The target is a four-helix bundle protein of the ClbS/DfsB family from Achromobacter. The site considered here is mostly helical, with contributions from the N-terminus, loops and a strand, and it mixes nonpolar side chains with charged ones.

Target sequence: MKLPASRQELLHNICNRHRQFRIEAATIRASLYRKTAEVGHAHRLRIDAATVLIDVMLWNTMILQLAAAGTRGAGAPYYSREAILDRVGRLTHPFRRNFTGSTLHNLHELTRLGQERVVGCVARHSDAALFAPSGERAETLGGQLQIFTGVAYANALSKLRAWKQAV

The binder is a nanobody (VHH), with this starting sequence: QVQLVETGGGLVQPGGSLRLSCAASGFDLDYNDMGWARQVPGKGLEWVSRIDLLGSTTYQDSVKGRFTISRDNAKSTVYLQMNSLKPEDTAVYYCAKIDIFVDRDRPLWGQGTQVTVSS

In silico complex, binder last:
Amino acid sequence: MKLPASRQELLHNICNRHRQFRIEAATIRASLYRKTAEVGHAHRLRIDAATVLIDVMLWNTMILQLAAAGTRGAGAPYYSREAILDRVGRLTHPFRRNFTGSTLHNLHELTRLGQERVVGCVARHSDAALFAPSGERAETLGGQLQIFTGVAYANALSKLRAWKQAV
Amino acid sequence: QVQLVETGGGLVQPGGSLRLSCAASGFDLDYNDMGWARQVPGKGLEWVSRIDLLGSTTYQDSVKGRFTISRDNAKSTVYLQMNSLKPEDTAVYYCAKIDIFVDRDRPLWGQGTQVTVSS
């Protein structure tokens, strides 16, 4: 995958992927949004539409927290993808439990707000702040933002499509 | 319809080289981590190498400096260049598709290709 070369390219990718995800999410049937189905490759993943929306919120929240800690330049945090993924993994079940009673409408509103926060966060960073490499793998904040927003939206869209075929 | 098809295995003498290919279909290679694992006779499945969706690579210690993973997203293909092969590299090699937003340790595997390093 090609890393975005500028803030403008990053914002375009985030917004385009979110729009595609929202179009797919708009046709989740309220009567089925918590019905579990086996999806993914060889039906190895058990999900419902609510957990897809909740997981998107978690991925956006984690990268926003990282971006907030790293915006000052000096002492910028290490943007390790593995560290982010490990933390998300530990938080997934506790995070989902916070939304056990949430309506489909509330989940839609929360995912919309999450994307608005992502856009605001990116808009407040310079190209230098977004694309300065860090750590042994020269990871950048902009690269991690693209993974945990734009790529995450594309992954979630694929899961929703598979879930709709399975319910 | 997700498929991973490995090719390029075979019999090779110690010190020789092989290039494995993994043809991927039914998904977008750009949005996925990819990898190679191997099943050594009489042992479990072990990771050999991974390449993330941005092109960053990792390797098992025993193959570092000898094996190189690469990807060509335009051709939907992942490669494993294996040099300086040793008898202990004898295994069935599997291509892997990794969904980083799910359980990274439950990838989709291909059918496998046999690599035999023997005099």

Residues are numbered sequentially along each chain, not by an antibody scheme. All structures and effects on binding are computed from predictions of the interface, not measured.

In the starting model, binder Phe101 in CDR3 lies among target Trp59, Ile147, Phe148, Val151, Ala152 and Asn155. CDR1 and CDR2 reach target Met1, Arg17 and Arg81. Each step edits the best design so far, called the parent.

## Step 1: T58S and R104Y

Predicted binding with T58S and R104Y worsens. In CDR3, binder Arg104 forms a salt bridge with target Glu82 and rests against Leu85. Tyrosine keeps the leucine contact but has no charge to offer the glutamate. In CDR2, binder Thr58 only grazes target Arg137, and serine makes no lasting contact. The lost bridge is the likelier cause, although this step cannot separate the edits. Neither is kept.

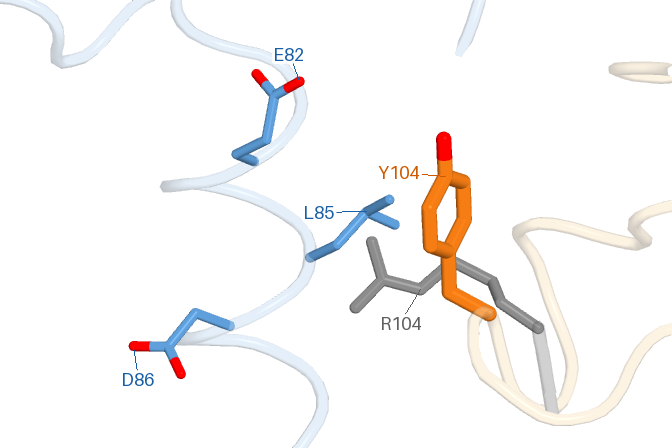
R104Y beside target Glu82, Leu85 and Asp86, with the old side chain in gray, the new one in orange and target residues in blue. Only one of the repeated predictions is pictured each time, with dashes for its possible hydrogen bonds; some don't hold up in repeat predictions, and the text doesn't count them.

## Step 2: R104Y

The predicted outcome for R104Y alone, compared with the parent, is a loss. Again the contact with target Leu85 survives and the bridge to Glu82 disappears. New contacts elsewhere, including a hydrogen bond from binder Ser56 to target Arg137, do not compensate. This suggests that the arginine's charge matters in this parent, and Arg104 stays.

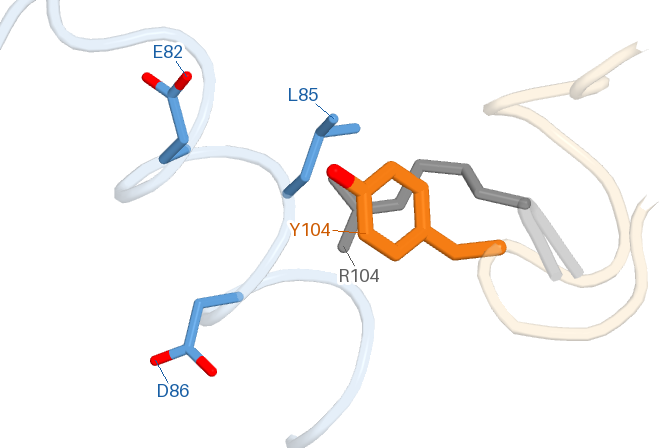
R104Y with target Glu82, Leu85 and Asp86.

## Step 3: D30R, T58M and L108I

Applied to the parent, D30R, T58M and L108I are predicted to disfavor binding. Binder Asp30 in CDR1 lies against target Met1, whereas arginine brings a positive charge close to target Arg17. Binder Met58 has no stable partner, and Ile108 in CDR3 only brushes target Gly40 and His41, where leucine sits against the histidine. Binder Asp99 also loses its hydrogen bond to target Asn155. Repulsion and looser packing may both contribute, and all three edits are dropped.

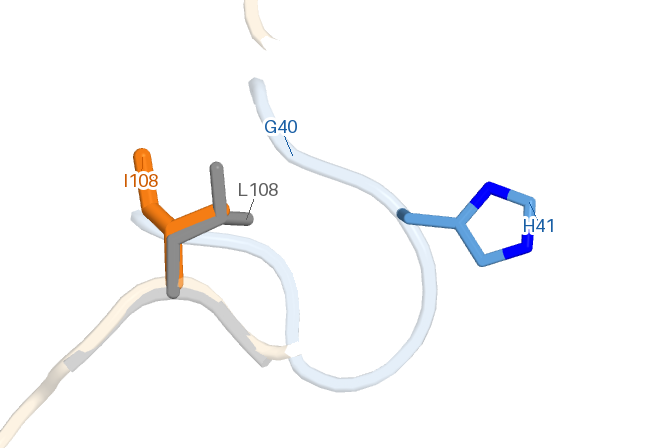
L108I near target Gly40 and His41, with the old binder laid onto the new pose.

## Step 4: D30I

For D30I, the computed verdict is a large loss. A branched, nonpolar side chain replaces the small acid next to target Met1. The variant cannot be placed reliably on the target, so there are no new contacts to explain the result. Isoleucine may be a poor match for the polar groups around the target's N-terminus. The parent keeps Asp30.

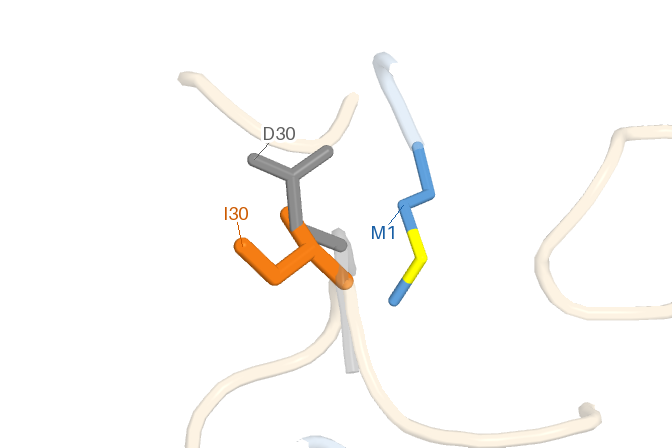
D30I beside target Met1.

## Step 5: Y31D, D52E and P107S

The modelled effect of Y31D, D52E and P107S on engagement of the target is an improvement. Binder Tyr31 in CDR1 spreads across target Met1, Arg17, Val151 and Ala154 and hydrogen-bonds to the arginine. Aspartate gives up much of that surface, keeping Ala154, but forms a salt bridge with Arg17. In CDR2, the longer Glu52 turns a simple contact with target Arg81 into a salt bridge. Ser107 in CDR3 only skims target His43 and Leu45.

Pairing acids with the target's arginines is a plausible explanation, but no edit is isolated, and the binder's N-terminus gains contacts too. All three edits pass into the new parent.

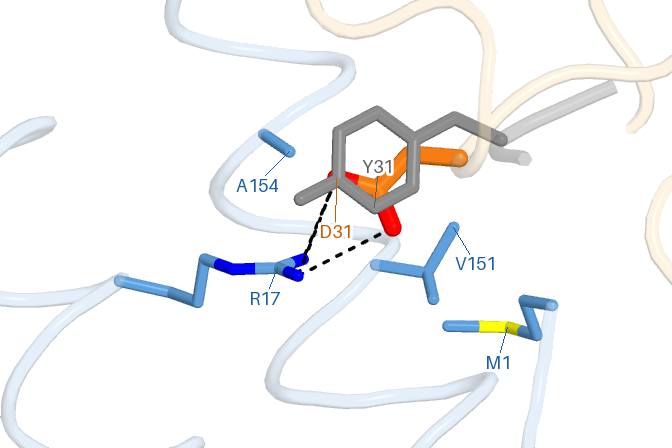
Y31D with target Met1, Arg17, Val151 and Ala154.

## Step 6: N32Y and D103P

With N32Y and D103P, predicted binding improves. Binder Asn32 in CDR1 has no regular partner, and tyrosine just reaches target Asn155 and Ser158. Position 103 in CDR3 makes no persistent contact as either residue. The binder shifts, however: Glu52 settles against target Arg81, Leu53 against Val151 and Leu54 against Gly143, while the N-terminal contacts gained in step 5 disappear.

The benefit may therefore be indirect, with the aromatic ring adjusting the fit or proline restricting the loop. Both edits are carried forward.

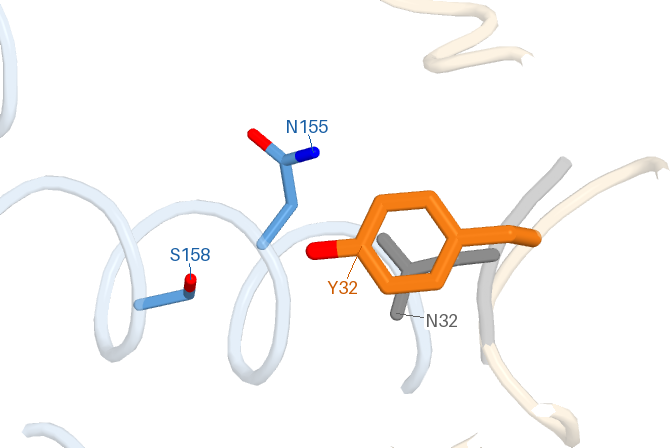
N32Y near target Asn155 and Ser158.

## Step 7: D30E, E52D and L54D

Relative to the parent, the expected binding outcome for D30E, E52D and L54D is a loss. Binder Glu30 stays on target Met1 and adds a salt bridge to Arg17, while Asp52 retains the bridges to target Arg81 and Arg137. In CDR2, Asp54 pairs with target Arg137 and touches Leu3, but gives up the leucine's contacts with Met1, Gly143 and Ile147. Binder Leu53 and Ile100 also lose nonpolar contacts.

Extra salt bridges thus do not guarantee a better prediction, though the loss cannot be assigned to one edit. The parent is unchanged.

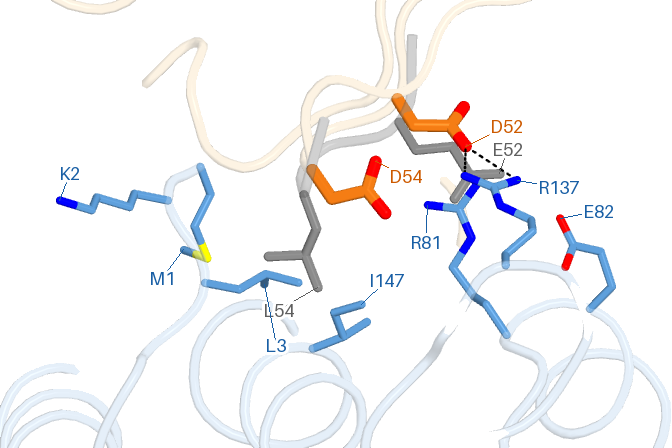
L54D and E52D with target Met1, Lys2, Leu3, Arg81, Glu82, Arg137 and Ile147.

## Step 8: D31S, D99Y and F101Q

Together, D31S, D99Y and F101Q are predicted to disfavor binding strongly. In the parent, Asp31 pairs with target Arg17, and Asp99 in CDR3 hydrogen-bonds to target Asn155 and pairs with Lys159. Binder Phe101 occupies the nonpolar patch around target Trp59 and Phe148. The edits remove both charges and replace the ring with a polar amide. No dependable bound arrangement emerges, so their separate costs are unknown, and none is kept.

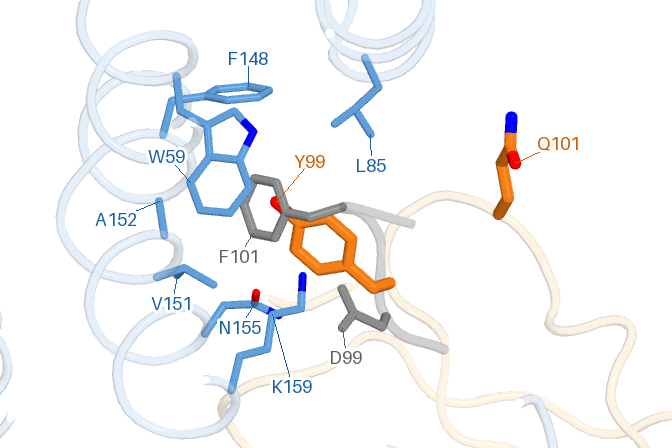
F101Q and D99Y, with the variant laid onto the parent's pose, near target Trp59, Phe148, Val151, Asn155 and Lys159.

## Step 9: D30E and E52D

The computed verdict on D30E and E52D is a large loss. Binder Glu30 pairs with target Arg17 but leaves Met1, whose backbone accepts or donates a hydrogen bond with the parent's Asp30. The shorter Asp52 holds target Arg81 but loses Arg137. Both edits preserve charge, which points to side-chain length as important at one or both positions.

The same pair does less harm alongside L54D in step 7, perhaps because that variant still engages target Arg137 and keeps Glu30 on Met1. Neither edit is retained.

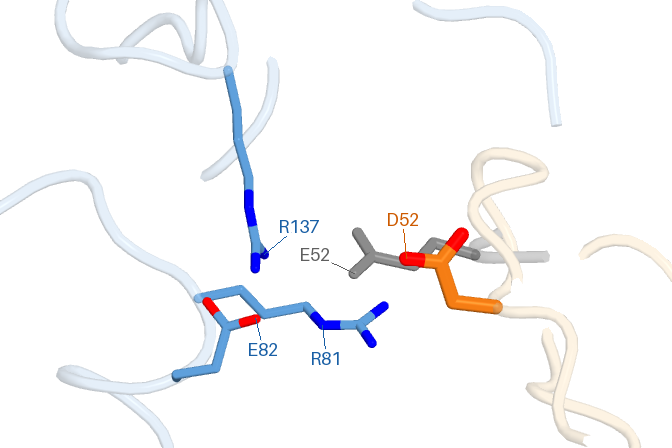
E52D with target Arg81, Glu82 and Arg137.

## Step 10: D105T

D105T leaves modelled engagement of the target about the same. Neither aspartate nor threonine at this CDR3 position contacts the target consistently, which fits the small consequence of removing the charge. The parent keeps Asp105.

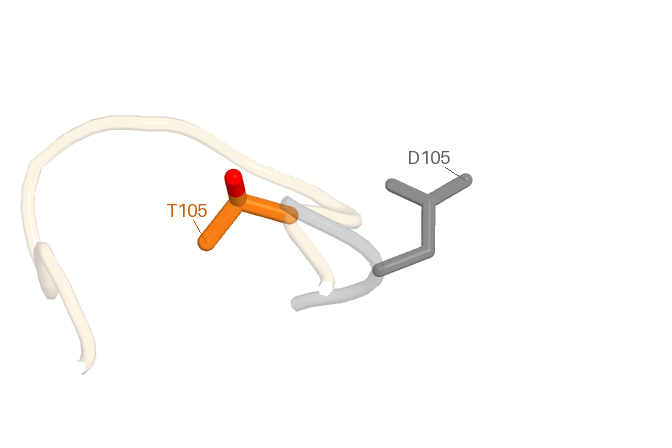
D105T, with no target residue close enough to be drawn.

## Step 11: D31W

Predicted binding with D31W worsens. Tryptophan covers target Met1, Arg17, Val151 and Ala154, much as the starting tyrosine does, but the salt bridge to Arg17 is gone. This single edit supports the reading of step 5: a complementary charge seems more useful here than a broad aromatic surface. Asp31 stays.

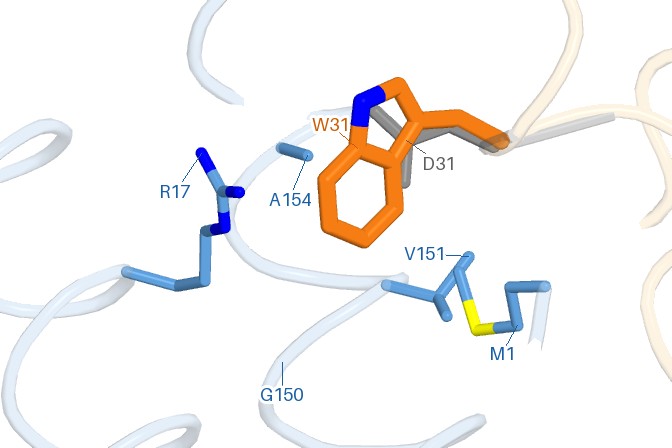
D31W with target Met1, Arg17, Gly150, Val151 and Ala154.

## Step 12: D33Y

Against the parent, the predicted outcome for D33Y is a large loss. Binder Asp33 in CDR1 forms a salt bridge with target Arg81. Tyrosine removes the charge and adds bulk, and either could be responsible, since the variant's placement is too uncertain for its contacts to be read. Asp33 is retained.

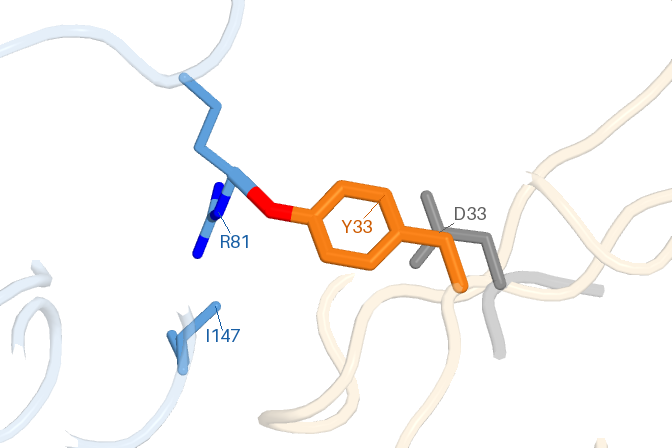
D33Y near target Arg81 and Ile147.

## Step 13: S56D

Applied to the parent, S56D is predicted to be roughly neutral for binding. Binder Ser56 in CDR2 makes only glancing contact with target Arg137, whereas aspartate lies against it and forms a salt bridge. That arginine already pairs with the parent's Glu52, so another acid may gain little beyond the cost of shedding its water. The edit is not carried forward.

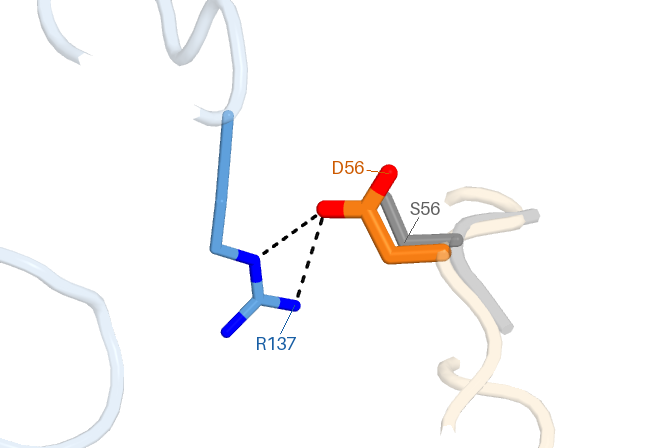
S56D beside target Arg137.

## Step 14: S107P

For S107P, the computed verdict is a gain. The backbone of binder Ser107 hydrogen-bonds to target His43, while proline, the starting residue here, merely brushes target Ala42. The contacts do not explain the improvement, although proline may hold CDR3 in a favorable shape. Pro107 enters the new parent, showing that an edit inherited as part of a successful group need not be worth keeping.

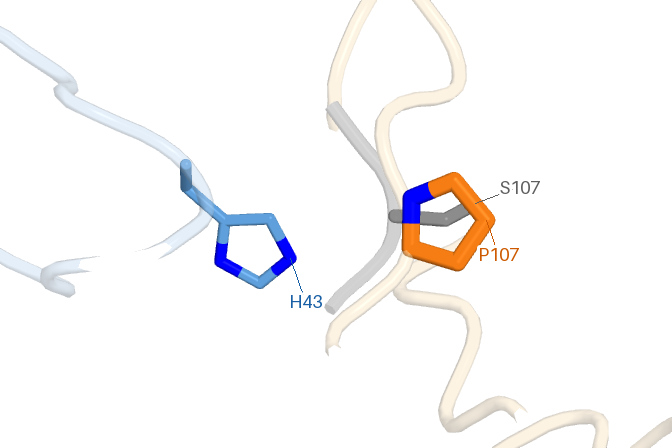
S107P near target His43.

## Step 15: Y32N and E52D

The modelled effect of Y32N and E52D on engagement is a large loss. Binder Asn32 lacks the tyrosine's light contacts with target Asn155 and Ser158. The binder shifts, and Asp52 scarcely reaches target Arg81, losing the glutamate's bridges to Arg81 and Arg137. Every variant containing E52D fares worse than its parent, consistent with a need for reach, though that edit is never tested alone. Tyr32 and Glu52 remain.

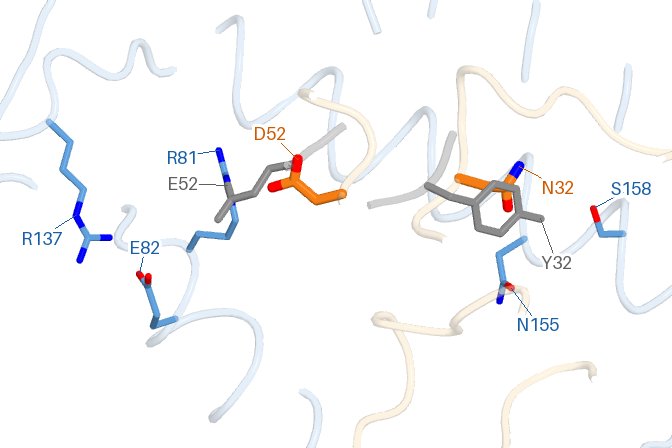
E52D and Y32N with target Arg81, Glu82, Arg137, Asn155 and Ser158.

## Step 16: R106N

With R106N, predicted binding worsens. Binder Arg106 in CDR3 makes a backbone hydrogen bond to target His43, and asparagine maintains no contact. Since asparagine has the same backbone groups, the side chain probably acts indirectly, by influencing how the loop lies. The edit is dropped.

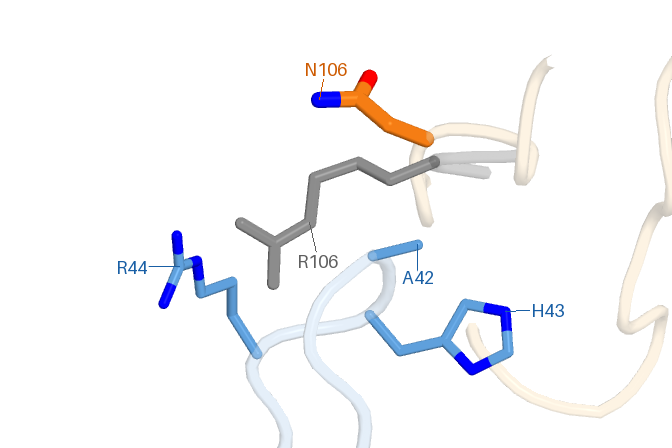
R106N near target Ala42, His43 and Arg44.

## The best design and what the target favors

The best design is the parent established in step 14: QVQLVETGGGLVQPGGSLRLSCAASGFDLDDYDMGWARQVPGKGLEWVSRIELLGSTTYQDSVKGRFTISRDNAKSTVYLQMNSLKPEDTAVYYCAKIDIFVPRDRPLWGQGTQVTVSS

It differs from the start by Y31D, N32Y, D52E and D103P. Its predicted binding is far better, and its interface is modelled with confidence.

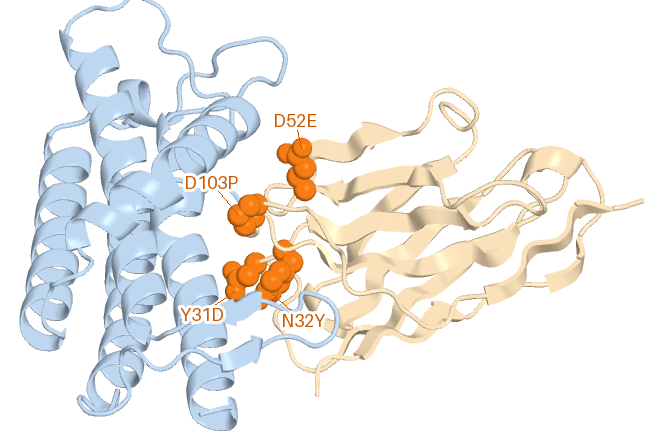
The whole final complex, with the target in pale blue, the binder in pale orange and side chains that differ from the start as orange spheres.

The predictions favor a nonpolar core flanked by acids. Binder Phe101 supplies an aromatic ring to the patch around target Trp59, Phe148 and Val151, supported by Leu53, Leu54, Ile100 and Val102. The case for these residues rests mainly on their contacts, as none is edited alone.

Around them, binder Asp31 pairs with target Arg17, Asp33 with Arg81, Glu52 with Arg81 and Arg137, and Asp99 with Lys159, while Asp30 holds target Met1. Single edits support the aspartates at 30, 31 and 33, and combined edits suggest the longer glutamate at 52. The predictions also favor Arg106 and Pro107 in the binder, Tyr32 and Pro103 as a pair, and Arg104 over tyrosine, at least in the starting design.

They argue against replacing the CDR1 acids with bulky or nonpolar residues and, less directly, against placing positive charge near target Arg17 or treating aspartate and glutamate as interchangeable. Another acid aimed at the already paired target Arg137, as at binder position 56, brings no clear predicted gain.